Antibody Fv variants against a TfoX N-terminal domain-containing protein

Target, the TfoX N-terminal domain-containing protein from Paracoccus: MVRDPGLEQAIRDDLGDVPALSEKPMFGGLCFLSHGNMICAARQGGAMYRVGKPRYHDALALPGAAPMIHGGREKPGYVWLPDPQLSDDATRARLTGWALECVAALPPKE

Starting Fv, numbered sequentially along each chain: VH: QVQLVQSGAEVKKPGSSVKVSCKASGGTSNVSTVHWVRQAPGQGLEWIGRILPLFDYTNYNQKFKGRATITADKSTSTAYMELSSLRSEDTAVYYCARKDGFSHGIIEYWGQGTLVTVSS VL: QIQLTQSPSSLSASVGDRVTITCSASSSVDRTYWYQQKPGKAPKAWIYYTSNLQSGVPSRFSGSGSGTDYTLTISSLQPEDFATYYCQQNLQSPLTFGGGTKVEIK

All complexes are computed models, and the binding outcomes drawn from them are predictions, not measurements.

Variant 1. VH L52W, VH L54T and VL Y49K enter the starting design together. In this first parent, VH Leu52 rests against target Pro19, VH Leu54 against target Leu100 and Ala104, and VL Tyr49 against target Asp13. The variant scores below the parent and is dropped. Its placement on the target is too uncertain to read contacts from, and the loss cannot be assigned to any one substitution.

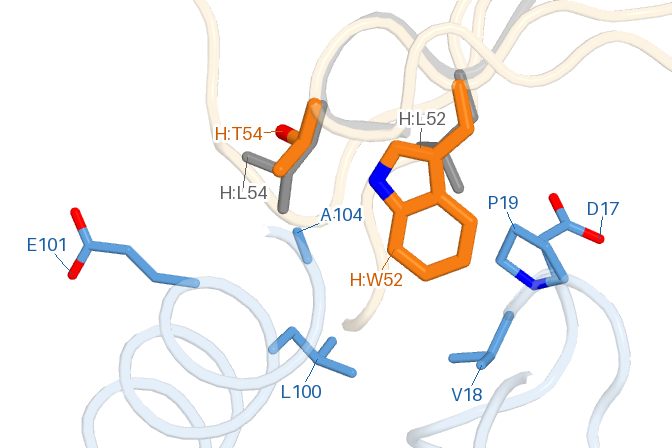
VH L52W and L54T beside target Asp17, Val18, Pro19, Leu100, Glu101 and Ala104, with old side chains gray, new ones orange and target residues blue. Here and below, any dashes link polar atoms that lie close in one sampled model; the discussion ignores those that don't recur across predictions.

Variant 2. VH T33K replaces a CDR-H1 threonine that lies against target Asp17 and hydrogen-bonds to it. The substitution is expected to reduce affinity, so VH Thr33 stays. The model gives no reliable binding arrangement. Although lysine complements aspartate in charge, it may be too long for a site where a short hydroxyl side chain already reaches its partner.

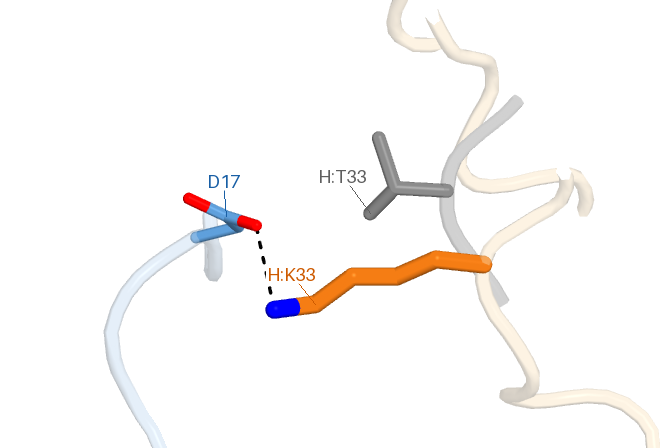
VH T33K with target Asp17.

Variant 3. VH Y57I exchanges the CDR-H2 tyrosine that touches target Pro19 for isoleucine. This variant scores far below the parent and is set aside. It has no dependable docked position, so contacts cannot explain the result. Aromatic rings often sit well against proline, and a side chain that branches close to the backbone may be an awkward replacement.

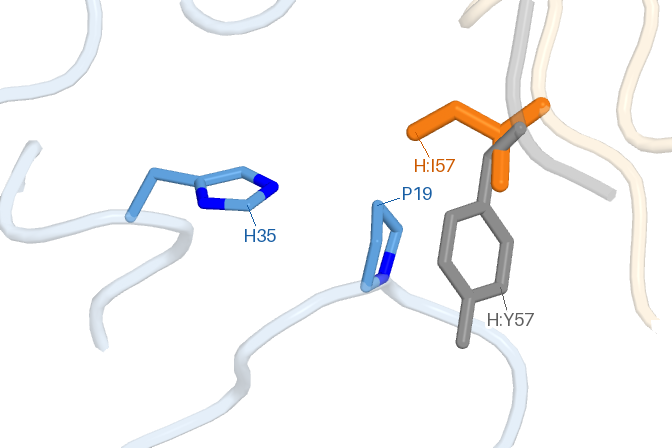
VH Y57I with target Pro19 and target His35.

Variant 4. VH H35R puts arginine in place of a CDR-H1 histidine that only grazes target Asp17. It is expected to reduce affinity sharply, and the parent stands. The modeled complex is too uncertain to show where the arginine goes. This position generally lies near the junction of VH and VL, where a long charged side chain may be hard to accommodate.

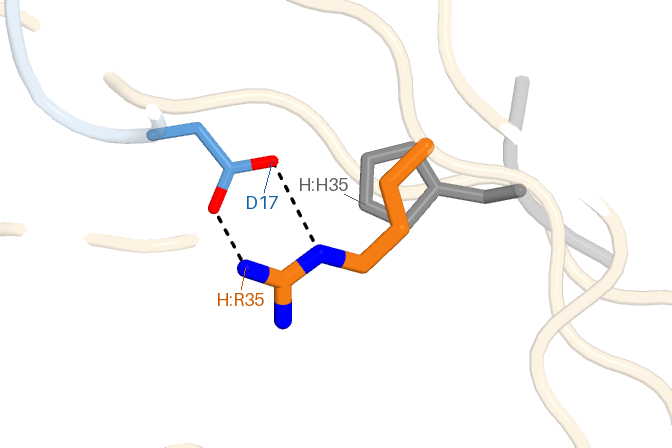
VH H35R with target Asp17.

Variant 5. VL Y49R changes the CDR-L2 tyrosine that leans on target Asp13, a helix residue. The variant scores above the parent and takes its place. VL Arg49 keeps that contact and adds a salt bridge to the same aspartate. In CDR-H3, VH Phe102 gains contact with target Ala90, and VH His104 forms a hydrogen bond to target Asp89. Charge pairing plausibly helps in this background, though the CDR-H3 adjustments may contribute as well.

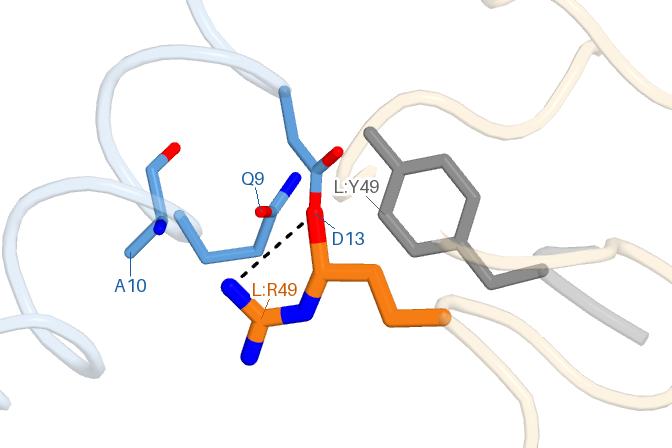
VL Y49R with target Gln9, Ala10 and Asp13.

Variant 6. VH L54V shortens a CDR-H2 leucine that, in the current parent, meets Leu100, Glu101 and Ala104 on a target helix. The substitution is expected to enhance affinity and is carried forward. VH Val54 touches only target Glu101 in this model, and VH Asn30 loses its hydrogen bond to that glutamate. However, VH Leu52 now reaches target Val18, and VH Phe55 reaches target Ser34. The smaller nonpolar side chain may let the rest of CDR-H2 settle more closely.

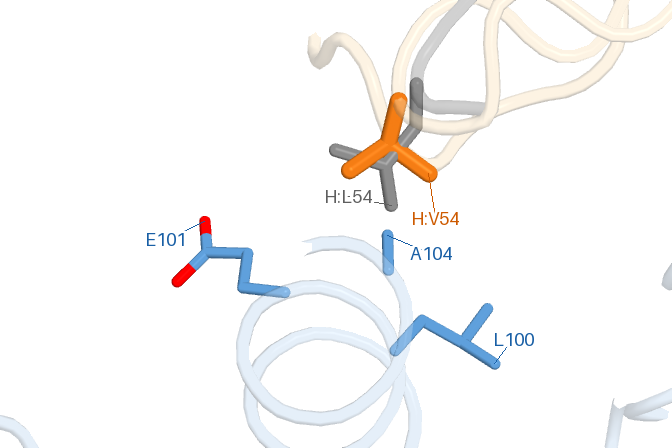
VH L54V with target Leu100, Glu101 and Ala104.

Variant 7. VH N30L replaces a CDR-H1 asparagine that now has no persistent contact with the target. The result scores far below the parent and is not kept. VH Leu30 lies against target Gly97 and Glu101, while its neighbor VH Val31 moves from target Gly97 to Thr96. Placing a nonpolar group against a charged glutamate, and displacing the valine, may cost more than the added contact returns.

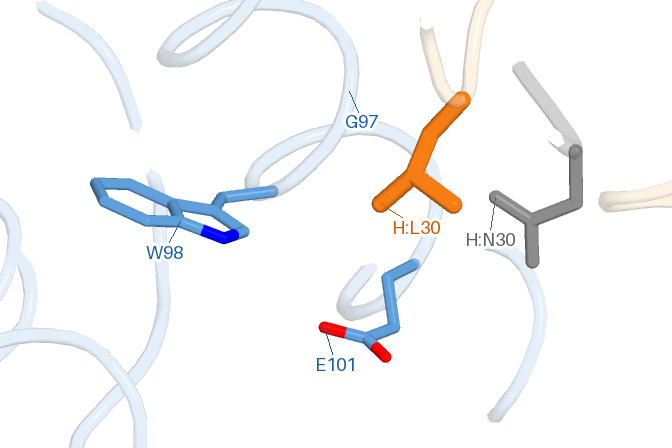
VH N30L with target Gly97, Trp98 and Glu101, the old binder superimposed on the new pose.

Variant 8. VH F55L removes a CDR-H2 ring that spans target Val18, Pro19, Ser34, Leu100, Val103 and Ala104. Predicted affinity is essentially unchanged, and the parent retains VH Phe55. The leucine still covers target Pro19, Leu100 and Ala104. Elsewhere, VH Lys99 gains packing with target Asp17, VL Tyr33 hydrogen-bonds to target Asp13, and VL Arg49 touches target Gln9. Leucine may preserve enough of the hydrophobic patch, or these other gains may offset its shorter reach.

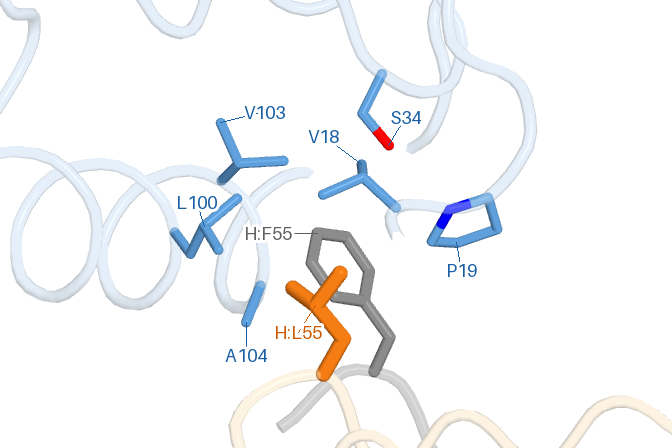
VH F55L with target Val18, Pro19, Ser34, Leu100, Val103 and Ala104.

Variant 9. VH Y57I recurs, now on the parent carrying VL Arg49 and VH Val54, where the tyrosine still rests on target Pro19. It is expected to reduce affinity and is dropped. VH Ile57 maintains the proline contact, but its neighbors rearrange. VH Arg50 trades packing against target Asp17 for a hydrogen bond to its backbone, VH Leu52 moves from target Val18 to Asp17, and VH Phe55 leaves target Ser34. The beta-branched side chain may disturb how the whole loop sits.

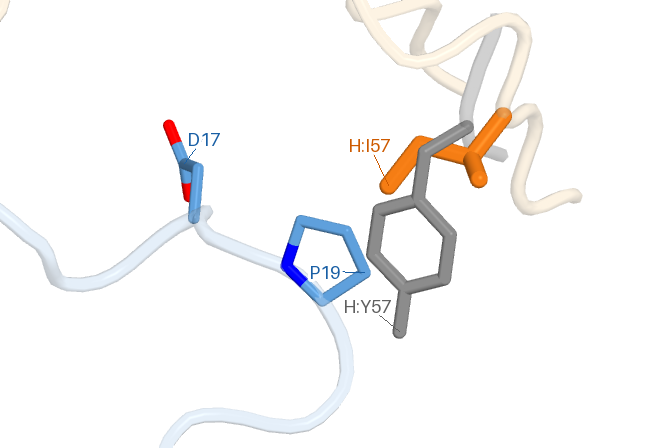
VH Y57I with target Asp17 and Pro19.

Variant 10. VH R50D reverses the charge of a CDR-H2 arginine that lies alongside target Asp17 and forms a salt bridge with it. The variant scores far below the parent, so the arginine stays. VH Asp50 puts its carboxylate close to that of target Asp17. Turning an attraction into a repulsion is the likely cause.

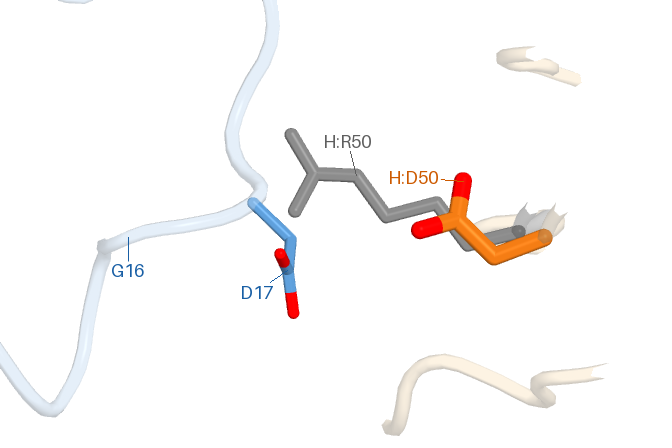
VH R50D with target Gly16 and Asp17.

Variant 11. VH Y57V, VL R31Q and VL R49N are combined. In the parent, VH Tyr57 contacts target Pro19, and both VL arginines form salt bridges with target Asp13. Together the substitutions are expected to reduce affinity greatly, and none is kept. VH Val57 still touches the proline, but neither VL Gln31 nor VL Asn49 holds a stable contact. The Fv shifts, with VH Arg50 losing its packing against target Asp17 and VH Leu52 leaving target Val18. Removing the positive charge around target Asp13 probably hurts, although its effect cannot be separated from that of the valine.

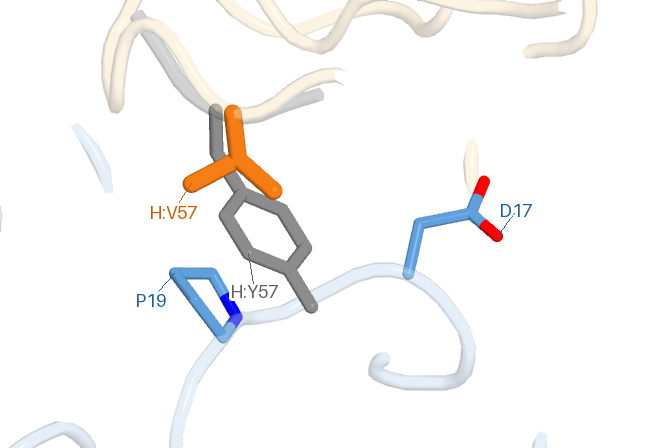
VH Y57V with target Asp17 and Pro19.

Variant 12. VH V31R introduces arginine where a CDR-H1 valine sits against target Gly97. It scores far below the parent and is discarded. VH Arg31 lies along target Ala93 and Thr96, and VH Asn30 takes up contact with the glycine. A helix glycine leaves a shallow surface that likely suits a compact nonpolar group, whereas the arginine brings bulk and a charge that finds no partner in the model.

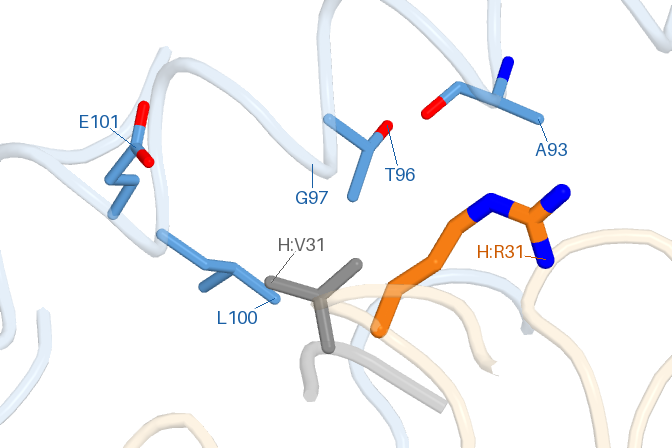
VH V31R with target Ala93, Thr96, Gly97, Leu100 and Glu101.

Variant 13. VH F102G removes the side chain of a CDR-H3 phenylalanine that contacts target Asp89 and Ala93. The substitution is expected to enhance affinity substantially, and this variant becomes the parent. The backbone of VH Gly102 hydrogen-bonds to target Arg92, and that of VH Gly101 to target Thr96, while VH Phe55 loses touch with target Ser34. The ring may have held CDR-H3 away from the helix, with glycine providing the room and flexibility for the main chain to approach.

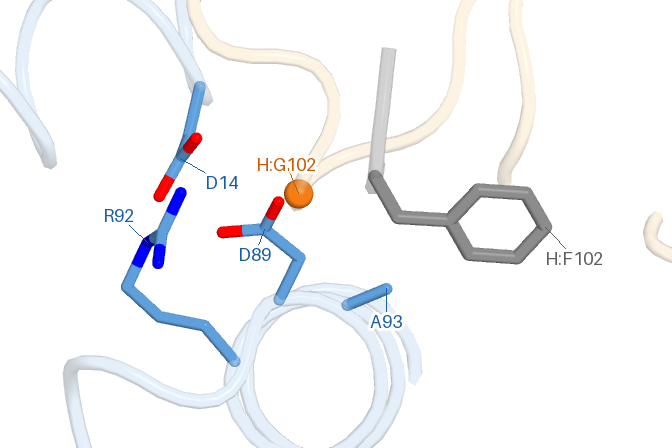
VH F102G with target Asp14, Asp89, Arg92 and Ala93.

Variant 14. VH G102D places aspartate at the same position, where the glycine backbone bonds to target Arg92. The variant scores below the parent, and glycine is retained. VH Asp102 rests against target Asp89, and the backbone bonds to target Arg92 and Thr96 disappear. VH Val54 shifts from target Ala104 to Glu101, while VH Phe55 and VH Lys99 gain packing with target Ser34 and Asp17, respectively. A side chain here again seems to obstruct the loop, and this one also brings like charges together.

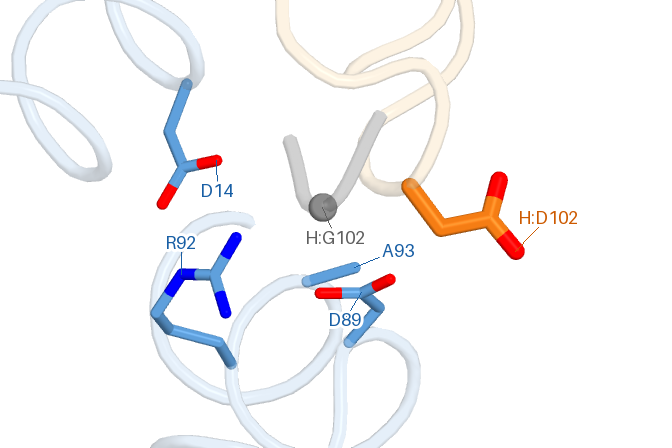
VH G102D with target Asp14, Asp89, Arg92 and Ala93.

Variant 15. VL R49Y restores the starting tyrosine in place of the arginine that touches target Asp13 and pairs with its charge. It scores about level with the parent, which keeps VL Arg49. The tyrosine lies against target Gln9 and Asp13, and VH Gly102 loses its backbone bond to target Arg92. Neither that bond nor this salt bridge appears indispensable. The advantage of arginine in variant 5 may depend on the rest of the interface, which has since changed.

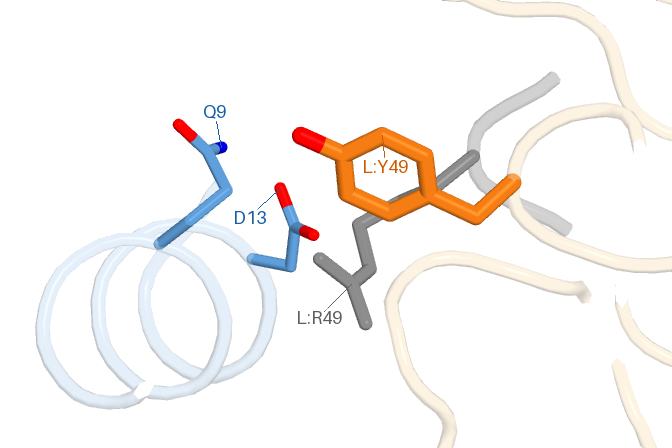
VL R49Y with target Gln9 and Asp13.

Variant 16. VH Y57S, VH K99R and VH G101P arrive together. Beforehand, VH Tyr57 touches target Pro19, VH Lys99 forms a salt bridge with target Asp17, and the VH Gly101 backbone bonds to target Thr96. The combination is expected to enhance affinity, and all three pass into the new parent. VH Ser57 keeps the proline contact. VH Arg99 retains the salt bridge and adds hydrogen bonds to the backbone of target Asp13 and Asp14, while VH Pro101 fits against target Ala93 and Thr96. VH Val54 gains target Leu100 and VH Phe55 gains target Ser34 and Val103, though the bond from VH Gly102 to target Arg92 is lost. Arginine's extra hydrogen-bond donors and proline's rigidity could both help, but no substitution is tested alone.

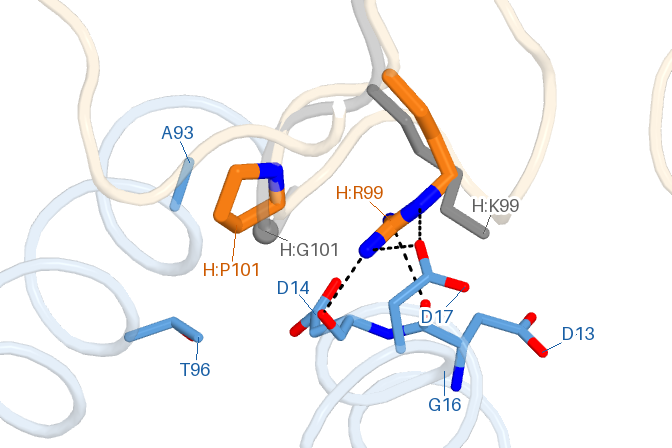
VH G101P and K99R with target Asp13, Asp14, Gly16, Asp17, Ala93 and Thr96.

Variant 17. VL N90D adds a negative charge at a CDR-L3 asparagine with no lasting target contact. Affinity is expected to stay about the same, and the parent is unchanged. VL Asp90 likewise remains clear of the target. VH Leu52 picks up target Asp17, VH Phe55 releases target Val103, and VH Arg99 loses its bond to the target Asp13 backbone. The new charge is probably too far from the acidic surface to matter much.

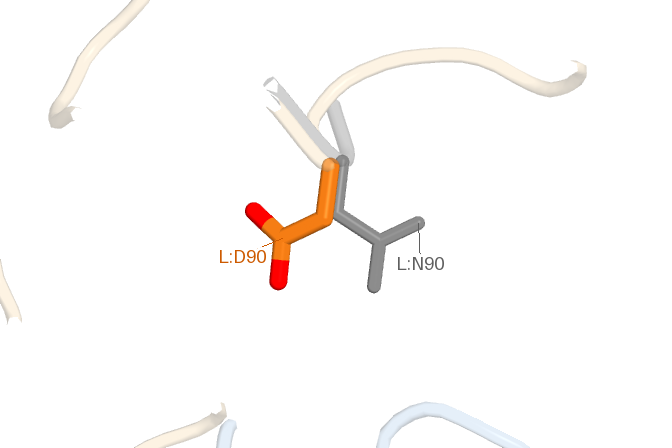
VL N90D, with no target residue near enough to be drawn.

Variant 18. VH H104L replaces a CDR-H3 histidine that touches target Asp89 and hydrogen-bonds to it. The variant scores on a par with the parent and is not adopted. VH Leu104 instead contacts target Ala10 and Arg92, and its backbone bonds to target Asp14. VH Gly102 regains its bond to target Arg92, and VL Arg31 adds packing with target Gln9 and Asp13. Meanwhile, VH Val54 leaves target Leu100, and VH Arg99 loses its bond to the target Asp13 backbone. The gains and losses appear to cancel.

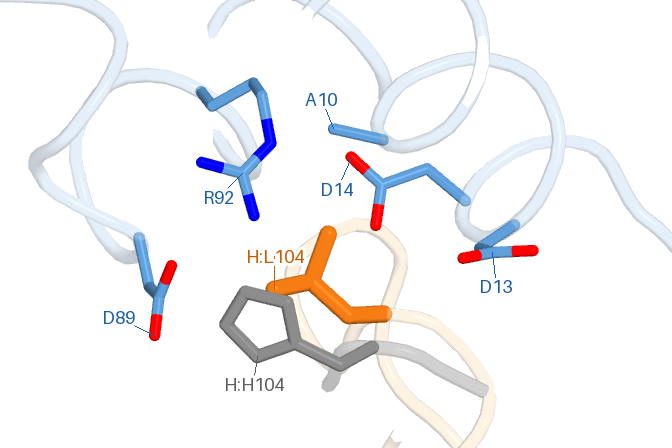
VH H104L with target Ala10, Asp13, Asp14, Asp89 and Arg92.

The best design overall is variant 16, which carries VH L54V, Y57S, K99R, G101P and F102G together with VL Y49R. It scores far above the starting design, and its interface is modeled with confidence.

Final Fv: VH: QVQLVQSGAEVKKPGSSVKVSCKASGGTSNVSTVHWVRQAPGQGLEWIGRILPVFDSTNYNQKFKGRATITADKSTSTAYMELSSLRSEDTAVYYCARRDPGSHGIIEYWGQGTLVTVSS VL: QIQLTQSPSSLSASVGDRVTITCSASSSVDRTYWYQQKPGKAPKAWIYRTSNLQSGVPSRFSGSGSGTDYTLTISSLQPEDFATYYCQQNLQSPLTFGGGTKVEIK

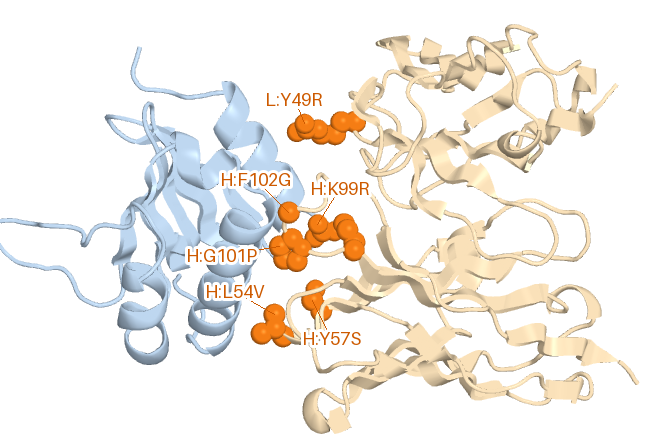
The whole final complex, with the target pale blue, the binder pale orange and the side chains that differ from the start shown as orange spheres.

Against this target, the predictions favor well-placed positive charge around the acidic stretch from Asp13 to Asp17. VH Arg50 and Arg99 pair with target Asp17, supported by the short hydroxyl side chain of VH Thr33. VL Arg31 and Arg49 pair with target Asp13, although tyrosine at VL 49 does about as well in a later parent.

They also favor nonpolar cover where the target's Val18 and Pro19 loop meets the helix bearing Gly97, Leu100 and Ala104. This comes from compact valines at VH 31 and 54, leucine at VH 52, and phenylalanine or leucine at VH 55. Near target Ala93 and Thr96, the models prefer a CDR-H3 with little bulk. Glycine at VH 102 gives the clearest single gain, while VH Pro101, Arg99 and Ser57 are supported only as a group. VH 104 accepts histidine or leucine.

The predictions disfavor acidic residues at VH 50 or 102, phenylalanine at VH 102, leucine at VH 30 and isoleucine at VH 57. Neutralizing both VL arginines is probably also costly, though it is seen only alongside another substitution. Long basic side chains at VH 31, 33 and 35 all score below their parents, so even on this acidic surface, positive charge seems to help only where it has room and can reach a partner.